The target is the late competence development protein ComFB from Oceanospirillales, with the sequence: MTIEADIKNFYENLVVEELYQKNQQQLFETSELEDIACVALNHLPPRYYRHSVDMAFYLSRQELGEMRKKVEEAVEIGIKVVSEKKR

The starting design is a 91-residue helical minibinder with the sequence: SNELFIRVAARLISIEELREFIRRLRKFLRRLLRGRISEERRRLIEEYLKELDEKERIVEEIARKKELSNEDYMKLFEINRFLREALNEVR

Predicted starting complex, target first:
Amino acid sequence: MTIEADIKNFYENLVVEELYQKNQQQLFETSELEDIACVALNHLPPRYYRHSVDMAFYLSRQELGEMRKKVEEAVEIGIKVVSEKKR
Amino acid sequence: SNELFIRVAARLISIEELREFIRRLRKFLRRLLRGRISEERRRLIEEYLKELDEKERIVEEIARKKELSNEDYMKLFEINRFLREALNEVR
Repeated sequence: MTIEADIKNFYENLVVEELYQKNQQQLFETSELEDIACVALNHLPPRYYRHSVDMAFYLSRQELGEMRKKVEEAVEIGIKVVSEKKR
Repeated sequence: SNELFIRVAARLISIEELREFIRRLRKFLRRLLRGRISEERRRLIEEYLKELDEKERIVEEIARKKELSNEDYMKLFEINRFLREALNEVR
């Protein structure tokens, strides 16, 4: 896709923020976090935007909350997948 | 390891966007203060305005550098997160 330089997926932002919160205890290495992010993003719909500030002000409190819940669930799936690889 | 978060900050977070976010959020918060709000909500908004001043100081300090350290990228990442949380909390 030749358009991703000007178009971004907001679920990437939210997934990385969730991982930041979840990795405060340093449970995962960078490669594992990247694997978790990939799994999570493949379980999420895209939410494209161009201007991050406009997106921030556009989203309602309720809509952001719903998106964050989807992200939390998707990241849990990613954690399970990556953790089971270690067995 | 903070490497992922540093790379995301470098790729997805620009100083210009943070400046714009701070400017718009400050304007929004000041507009809320001019309306009819509870004393509790007033104190929350005033505390966020103080924190915005501090975050802006940090952003402008970073903006003057020729090269950003890993610590600088982490600050940008954390400031971006703060701004989103603040907006979500007050609206």

The site on ComFB is mostly helical and has two hydrophobic patches. Target residues Val16, Leu19, Tyr20 and Leu33 form one, which meets binder helix 1 and part of helix 4. Target residues Val53, Ala56 and Phe57 form the other, which meets binder helix 2 and the end of helix 4. Charged target residues, including Lys8, Glu12, Glu17, Glu34, Asp54, Arg61 and Arg68, border the patches.

All structures and binding effects described here are computed, not measured. Each mutant is compared with the parent sequence, the best design up to that point.

## Arg7Gln

Arg7Gln, in helix 1, leaves predicted binding essentially unchanged. The arginine forms a salt bridge with target Glu34, which the neutral glutamine only grazes, and binder Phe28 also loses contact with target Phe57. The salt bridge seems to add little, as is common when water competes for both charges. The starting design remains the parent sequence.

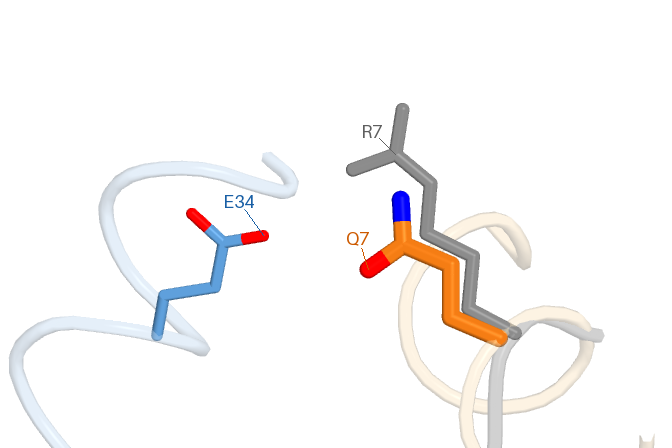
Arg7Gln beside target Glu34, with the old side chain in gray, the new one in orange and target residues in blue. Throughout, dashed lines are the polar contacts of just the one model drawn; a bond that most other predictions lack is treated as absent in the text.

## Val8Ala

The helix 1 mutant Val8Ala is predicted to bind better and becomes the parent sequence. Alanine rests against target Val16 as valine does, while binder Leu12 gains a contact with target Asn13. The smaller side chain may let the helix settle more closely, and alanine's greater helix propensity could also help.

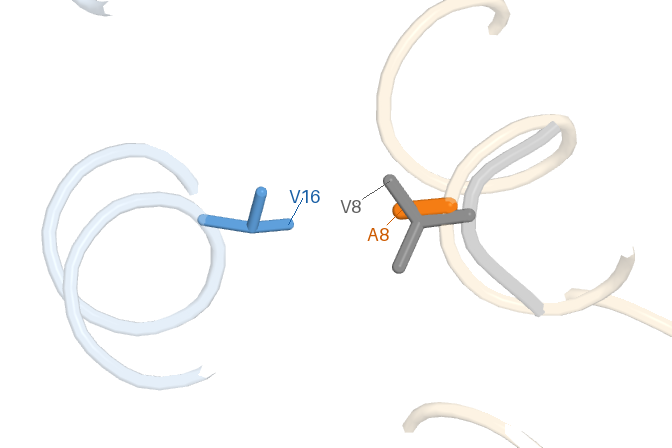
Val8Ala next to target Val16.

## Phe21Trp

With Phe21Trp, in helix 2, predicted affinity stays about level. Both aromatic side chains cover target Val53, Ala56 and Phe57, so the larger indole fits but finds no new partner. The substitution is not adopted here.

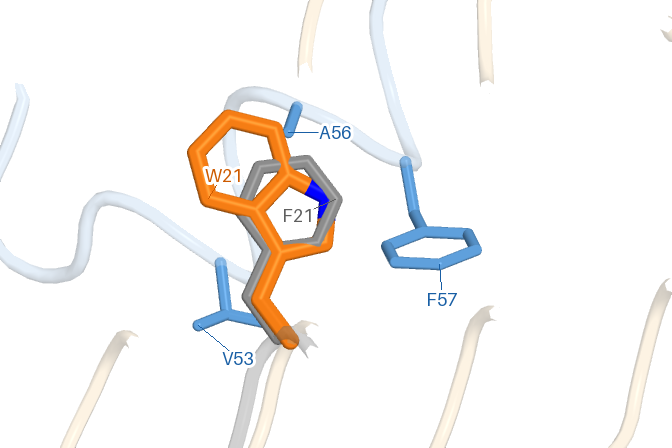
Phe21Trp with target Val53, Ala56 and Phe57.

## Arg91Ile

Arg91Ile, at the binder's C terminus, reduces predicted binding. Arginine donates hydrogen bonds to the backbone of target Ala56, Phe57 and Leu59 and lies against target Arg61. Isoleucine keeps only the Arg61 contact. Its side chain has no donor, so the missing hydrogen bonds are the likely cause, and Arg91 is retained.

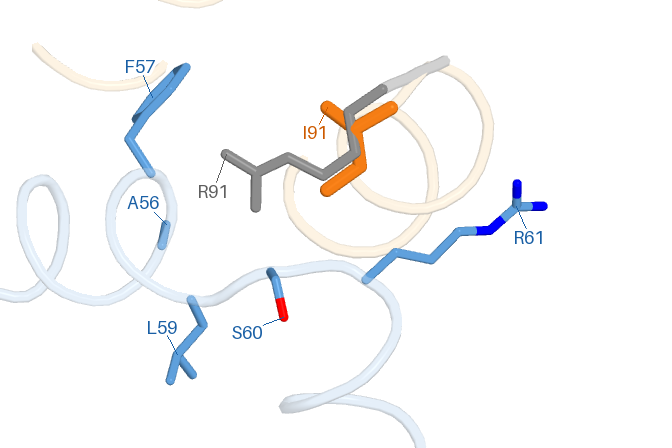
Arg91Ile with target Ala56, Phe57, Leu59, Ser60 and Arg61.

## Glu3Gln/Arg11Glu

The helix 1 pair Glu3Gln/Arg11Glu ranks about the same as the parent sequence and is not kept. Gln3 preserves the contact with target Thr30. The charge reversal at position 11 removes a salt bridge to target Glu12 and leaves only a glancing contact with target Lys8, suggesting that this ion pair is also dispensable.

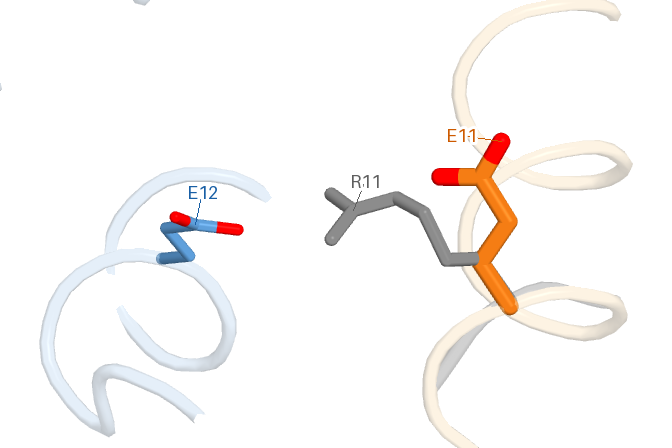
Arg11Glu beside target Glu12.

## Arg7Lys/Arg11His

Predicted binding is unchanged by Arg7Lys/Arg11His, and the parent sequence stands. Lysine conserves the positive charge and the salt bridge to target Glu34, whereas the shorter histidine gives up target Glu12 and finds no stable partner. Again, little appears to depend on binder Arg11.

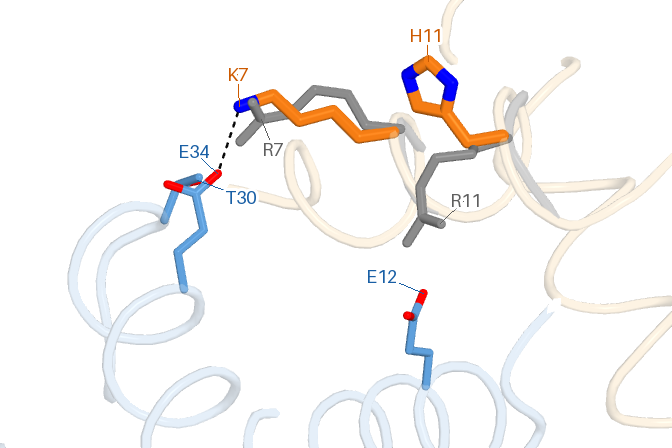
Arg7Lys and Arg11His with target Glu12, Thr30 and Glu34.

## Arg11Gln/Asn88Arg

Arg11Gln/Asn88Arg has lower predicted affinity and is set aside. Gln11 loses the salt bridge to target Glu12. In helix 4, Asn88 lies against target Leu64, but arginine instead brings positive charge near target Arg61 and Arg68, and binder Arg84 also leaves Leu64. Since position 11 tolerates other replacements, repulsion at position 88 is the more plausible cause, though it is not tested alone.

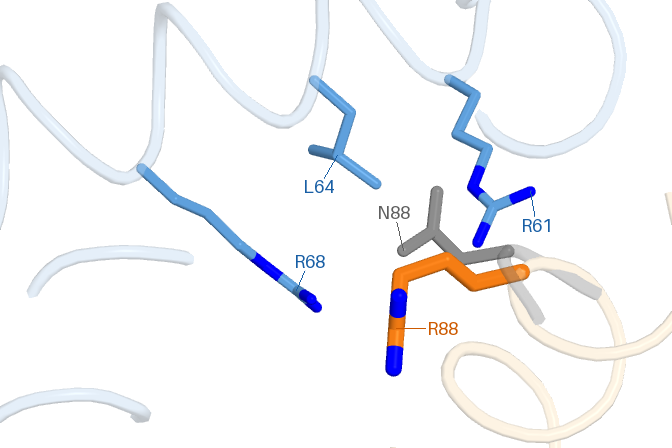
Asn88Arg among target Arg61, Leu64 and Arg68.

## Met74Arg/Arg91Gln

Met74Arg/Arg91Gln is predicted to bind far worse, and neither substitution is kept. Met74, in helix 4, lies against target Tyr20, whereas arginine there holds no lasting contact. Gln91 trades the backbone hydrogen bonds to target Ala56, Phe57 and Leu59 for bonding to the backbone of target Arg61. Disturbing both patches at once may account for the size of the loss.

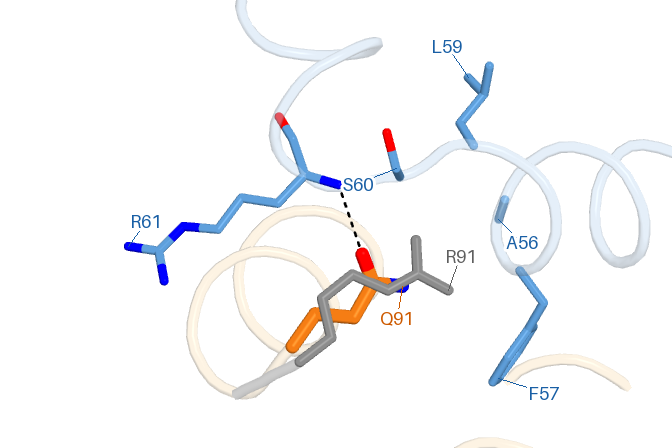
Arg91Gln with target Ala56, Phe57, Leu59, Ser60 and Arg61.

## Glu17Lys/Leu87Met

The mutant Glu17Lys/Leu87Met ranks worse and is discarded. Binder Glu17, in helix 2, forms a salt bridge with target Lys8 and a hydrogen bond with target Ser52; lysine makes neither and only brushes target His51, Ser52 and Val53. In helix 4, Met87 keeps leucine's contact with target Phe57 but loses Ala56. Binder Phe21 and Arg84 also lose target Val53 and Leu64, respectively. Either the reversed charge or the altered packing could be responsible.

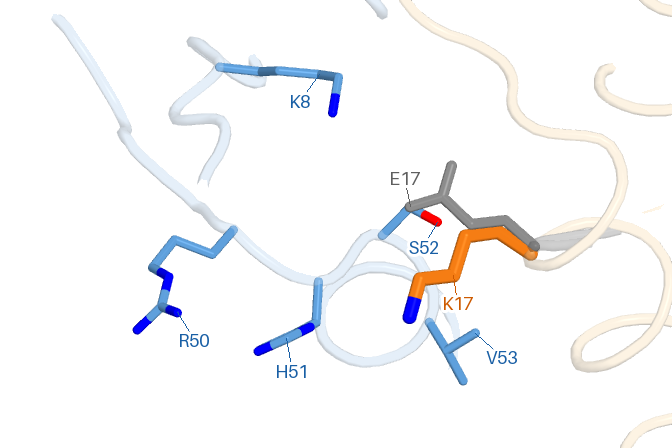
Glu17Lys with target Lys8, Arg50, His51, Ser52 and Val53.

## Glu20Met

Glu20Met, in helix 2, makes no appreciable difference to predicted binding. The glutamate sits against target Val53 but close to the like charge of target Asp54. Methionine removes that charge yet hardly reaches Val53. The two effects may cancel, or both may be small, and Glu20 stays.

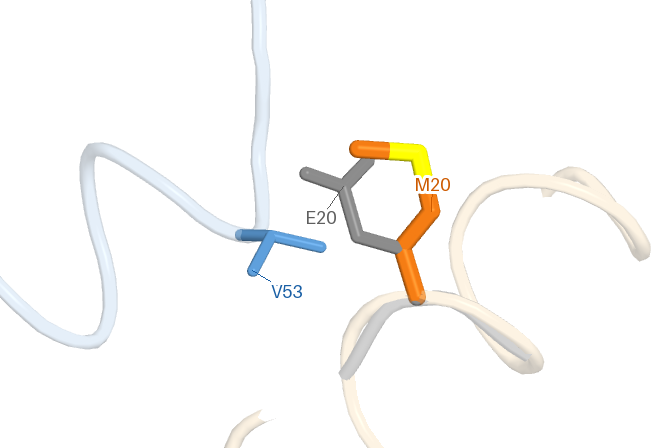
Glu20Met beside target Val53.

## Phe5Met/Leu87Ile

Predicted binding is greatly reduced by Phe5Met/Leu87Ile, which is not carried forward. Phe5, in helix 1, spans target Val16, Leu19, Tyr20 and Leu33, while methionine reaches only Val16 and Tyr20. Ile87 still meets target Ala56 and Phe57, but other contacts shift, with binder Phe21 exchanging target Phe57 for Ser52. Loss of the broad ring is a reasonable explanation, although a β-branched residue in helix 4 may contribute.

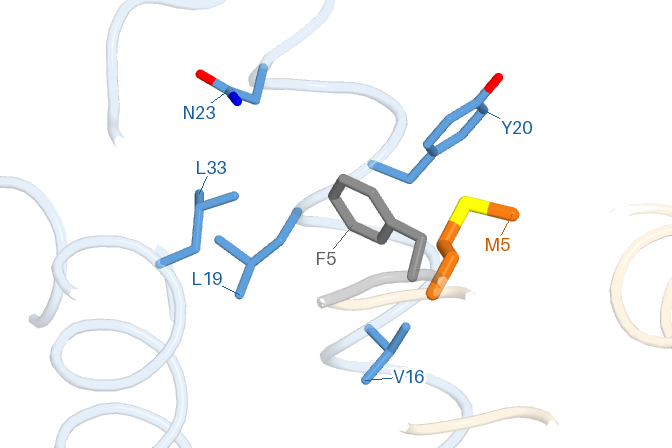
Phe5Met with target Val16, Leu19, Tyr20, Asn23 and Leu33.

## Leu12Ala/Leu87Ala

Leu12Ala/Leu87Ala ranks far worse, so both leucines remain. Leu12, in helix 1, contacts target Lys8 and Asn13, whereas alanine scarcely reaches Lys8. Ala87 holds target Phe57 but loses Ala56. Binder Arg11, Glu17 and Glu20 lose contacts too, although Leu25 gains one with target Phe57. Shortening both side chains probably leaves the interface underpacked, but their shares cannot be separated.

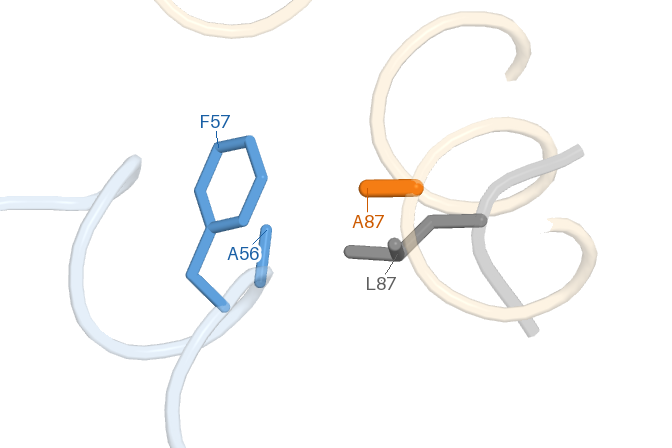
Leu87Ala facing target Ala56 and Phe57.

## Leu12Val

Predicted affinity is lower for Leu12Val, and the parent sequence is retained. Valine keeps the contact with target Lys8 but not with target Asn13, the contact gained with Val8Ala. This suggests that position 12 benefits from leucine's reach, and perhaps its helix propensity, beyond simple hydrophobicity.

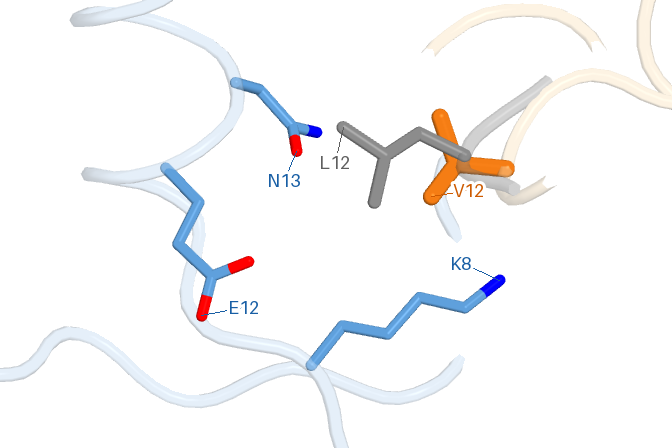
Leu12Val with target Lys8, Glu12 and Asn13.

## Leu4Phe/Phe21Trp

Leu4Phe/Phe21Trp improves predicted binding, and both substitutions enter the parent sequence. In helix 1, Leu4 contacts only target Leu33, whereas phenylalanine extends across target Val16, Leu19, Leu33, Glu34 and Ala37. Trp21 covers the same residues as Phe21. Because Phe21Trp alone is neutral in the same background, the gain most likely comes from the new ring at position 4 covering more hydrophobic surface.

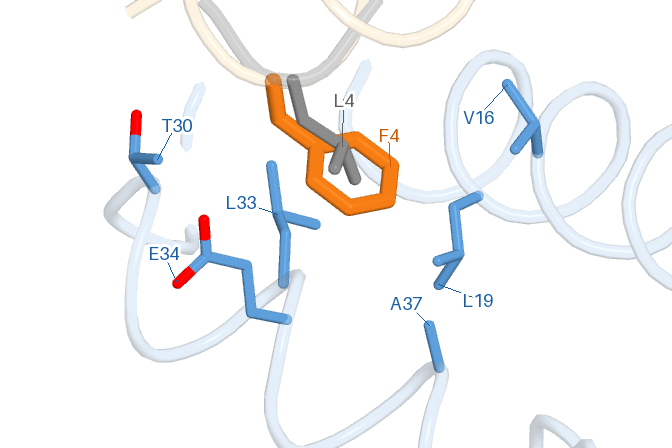
Leu4Phe with target Val16, Leu19, Thr30, Leu33, Glu34 and Ala37.

## Phe5Asn/Trp21Leu

Phe5Asn/Trp21Leu is predicted to bind far worse than the new parent sequence and is dropped. The small, polar Asn5 keeps target Tyr20 but loses Val16, Leu19 and Leu33. Leu21 keeps target Phe57 but loses Val53 and Ala56, and binder Met74, Arg81 and Arg84 also shed contacts. Thinner packing on both patches probably explains the result, with neither substitution isolated.

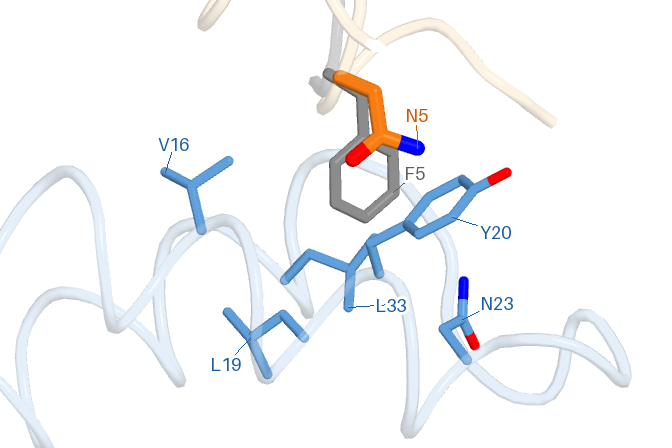
Phe5Asn with target Val16, Leu19, Tyr20, Asn23 and Leu33.

## Met74Arg/Asn88Ser

For Met74Arg/Asn88Ser, predicted affinity is much lower, and the parent sequence stands. Arg74 again fails to replace methionine against target Tyr20. Ser88 exchanges packing against target Leu64 for a backbone hydrogen bond with target Arg61. Between these positions, binder Arg81 and Arg84 lose packing and Glu85 loses its salt bridge to target Arg68. Both mutants containing Met74Arg rank far worse, which casts suspicion on it, though each carries a second substitution.

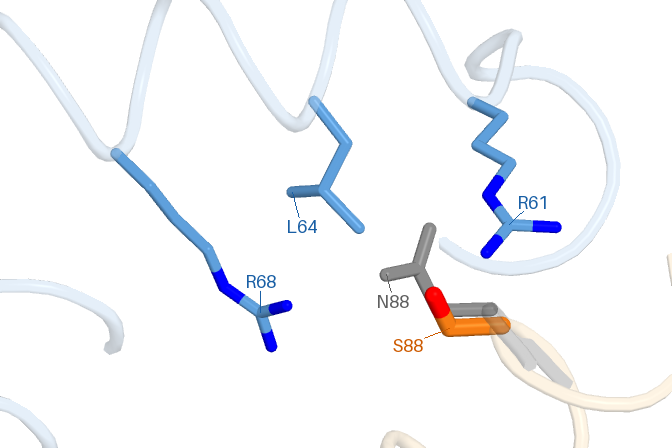
Asn88Ser among target Arg61, Leu64 and Arg68.

## Trp21Ile

Trp21Ile ranks about level with the parent sequence, which keeps its tryptophan. Isoleucine maintains the contacts with target Val53, Ala56 and Phe57 and adds Ser52, while binder Arg24 loses its salt bridge to target Asp54. Covering this patch therefore seems to matter more than having an aromatic ring.

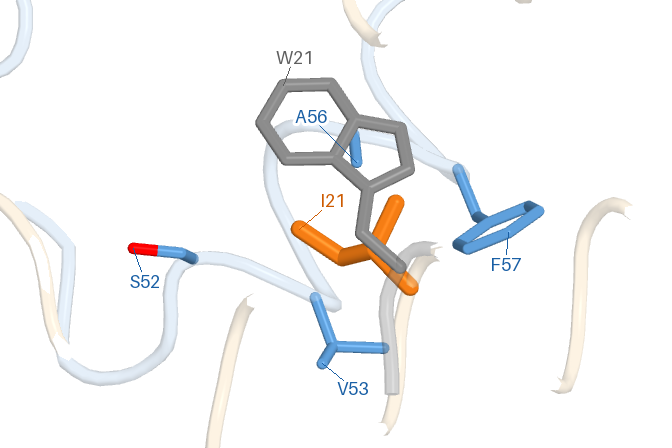
Trp21Ile with target Ser52, Val53, Ala56 and Phe57.

## The resulting design and the preferences of the site

The best design, Leu4Phe/Val8Ala/Phe21Trp, is predicted to bind better than the starting design, and its interface is modelled with confidence. Its sequence is: SNEFFIRAAARLISIEELREWIRRLRKFLRRLLRGRISEERRRLIEEYLKELDEKERIVEEIARKKELSNEDYMKLFEINRFLREALNEVR

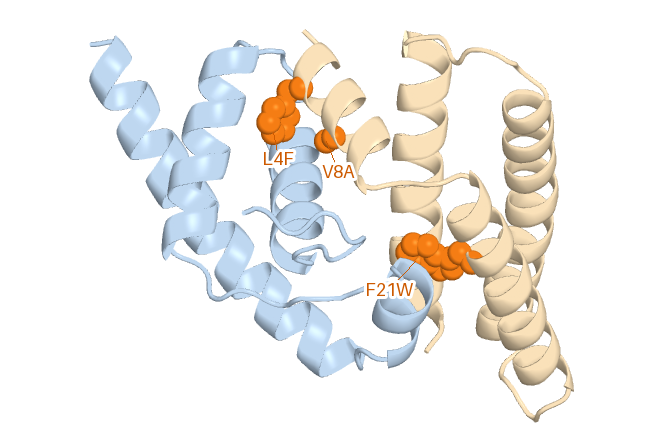
The whole final complex, with the target in pale blue, the binder in pale orange and the side chains that differ from the start as orange spheres.

The predictions favor a binder that covers both hydrophobic patches. Around target Val16, Leu19, Tyr20 and Leu33, this means phenylalanine at binder positions 4 and 5 and a small alanine at 8, with leucine at 12 reaching target Asn13 and methionine at 74 against target Tyr20. On target Val53, Ala56 and Phe57, phenylalanine, tryptophan and isoleucine serve comparably at binder position 21, alongside leucine at 87 and an arginine at 91 that hydrogen-bonds to the target backbone. The evidence for positions 5, 74, 87 and 88 comes only from double mutants and is less certain.

The same predictions argue against shrinking binder Phe5, Leu12 or Leu87, replacing Arg91 with a hydrophobic residue, or introducing positive charge at binder positions 17, 74 or 88, where glutamate, methionine and asparagine remain the safer choices. Binder positions 3, 7, 11 and 20 are more permissive, and the salt bridges at 7 and 11 appear expendable. The predicted gains come from matching the size of nonpolar side chains on helix 1 to the target surface.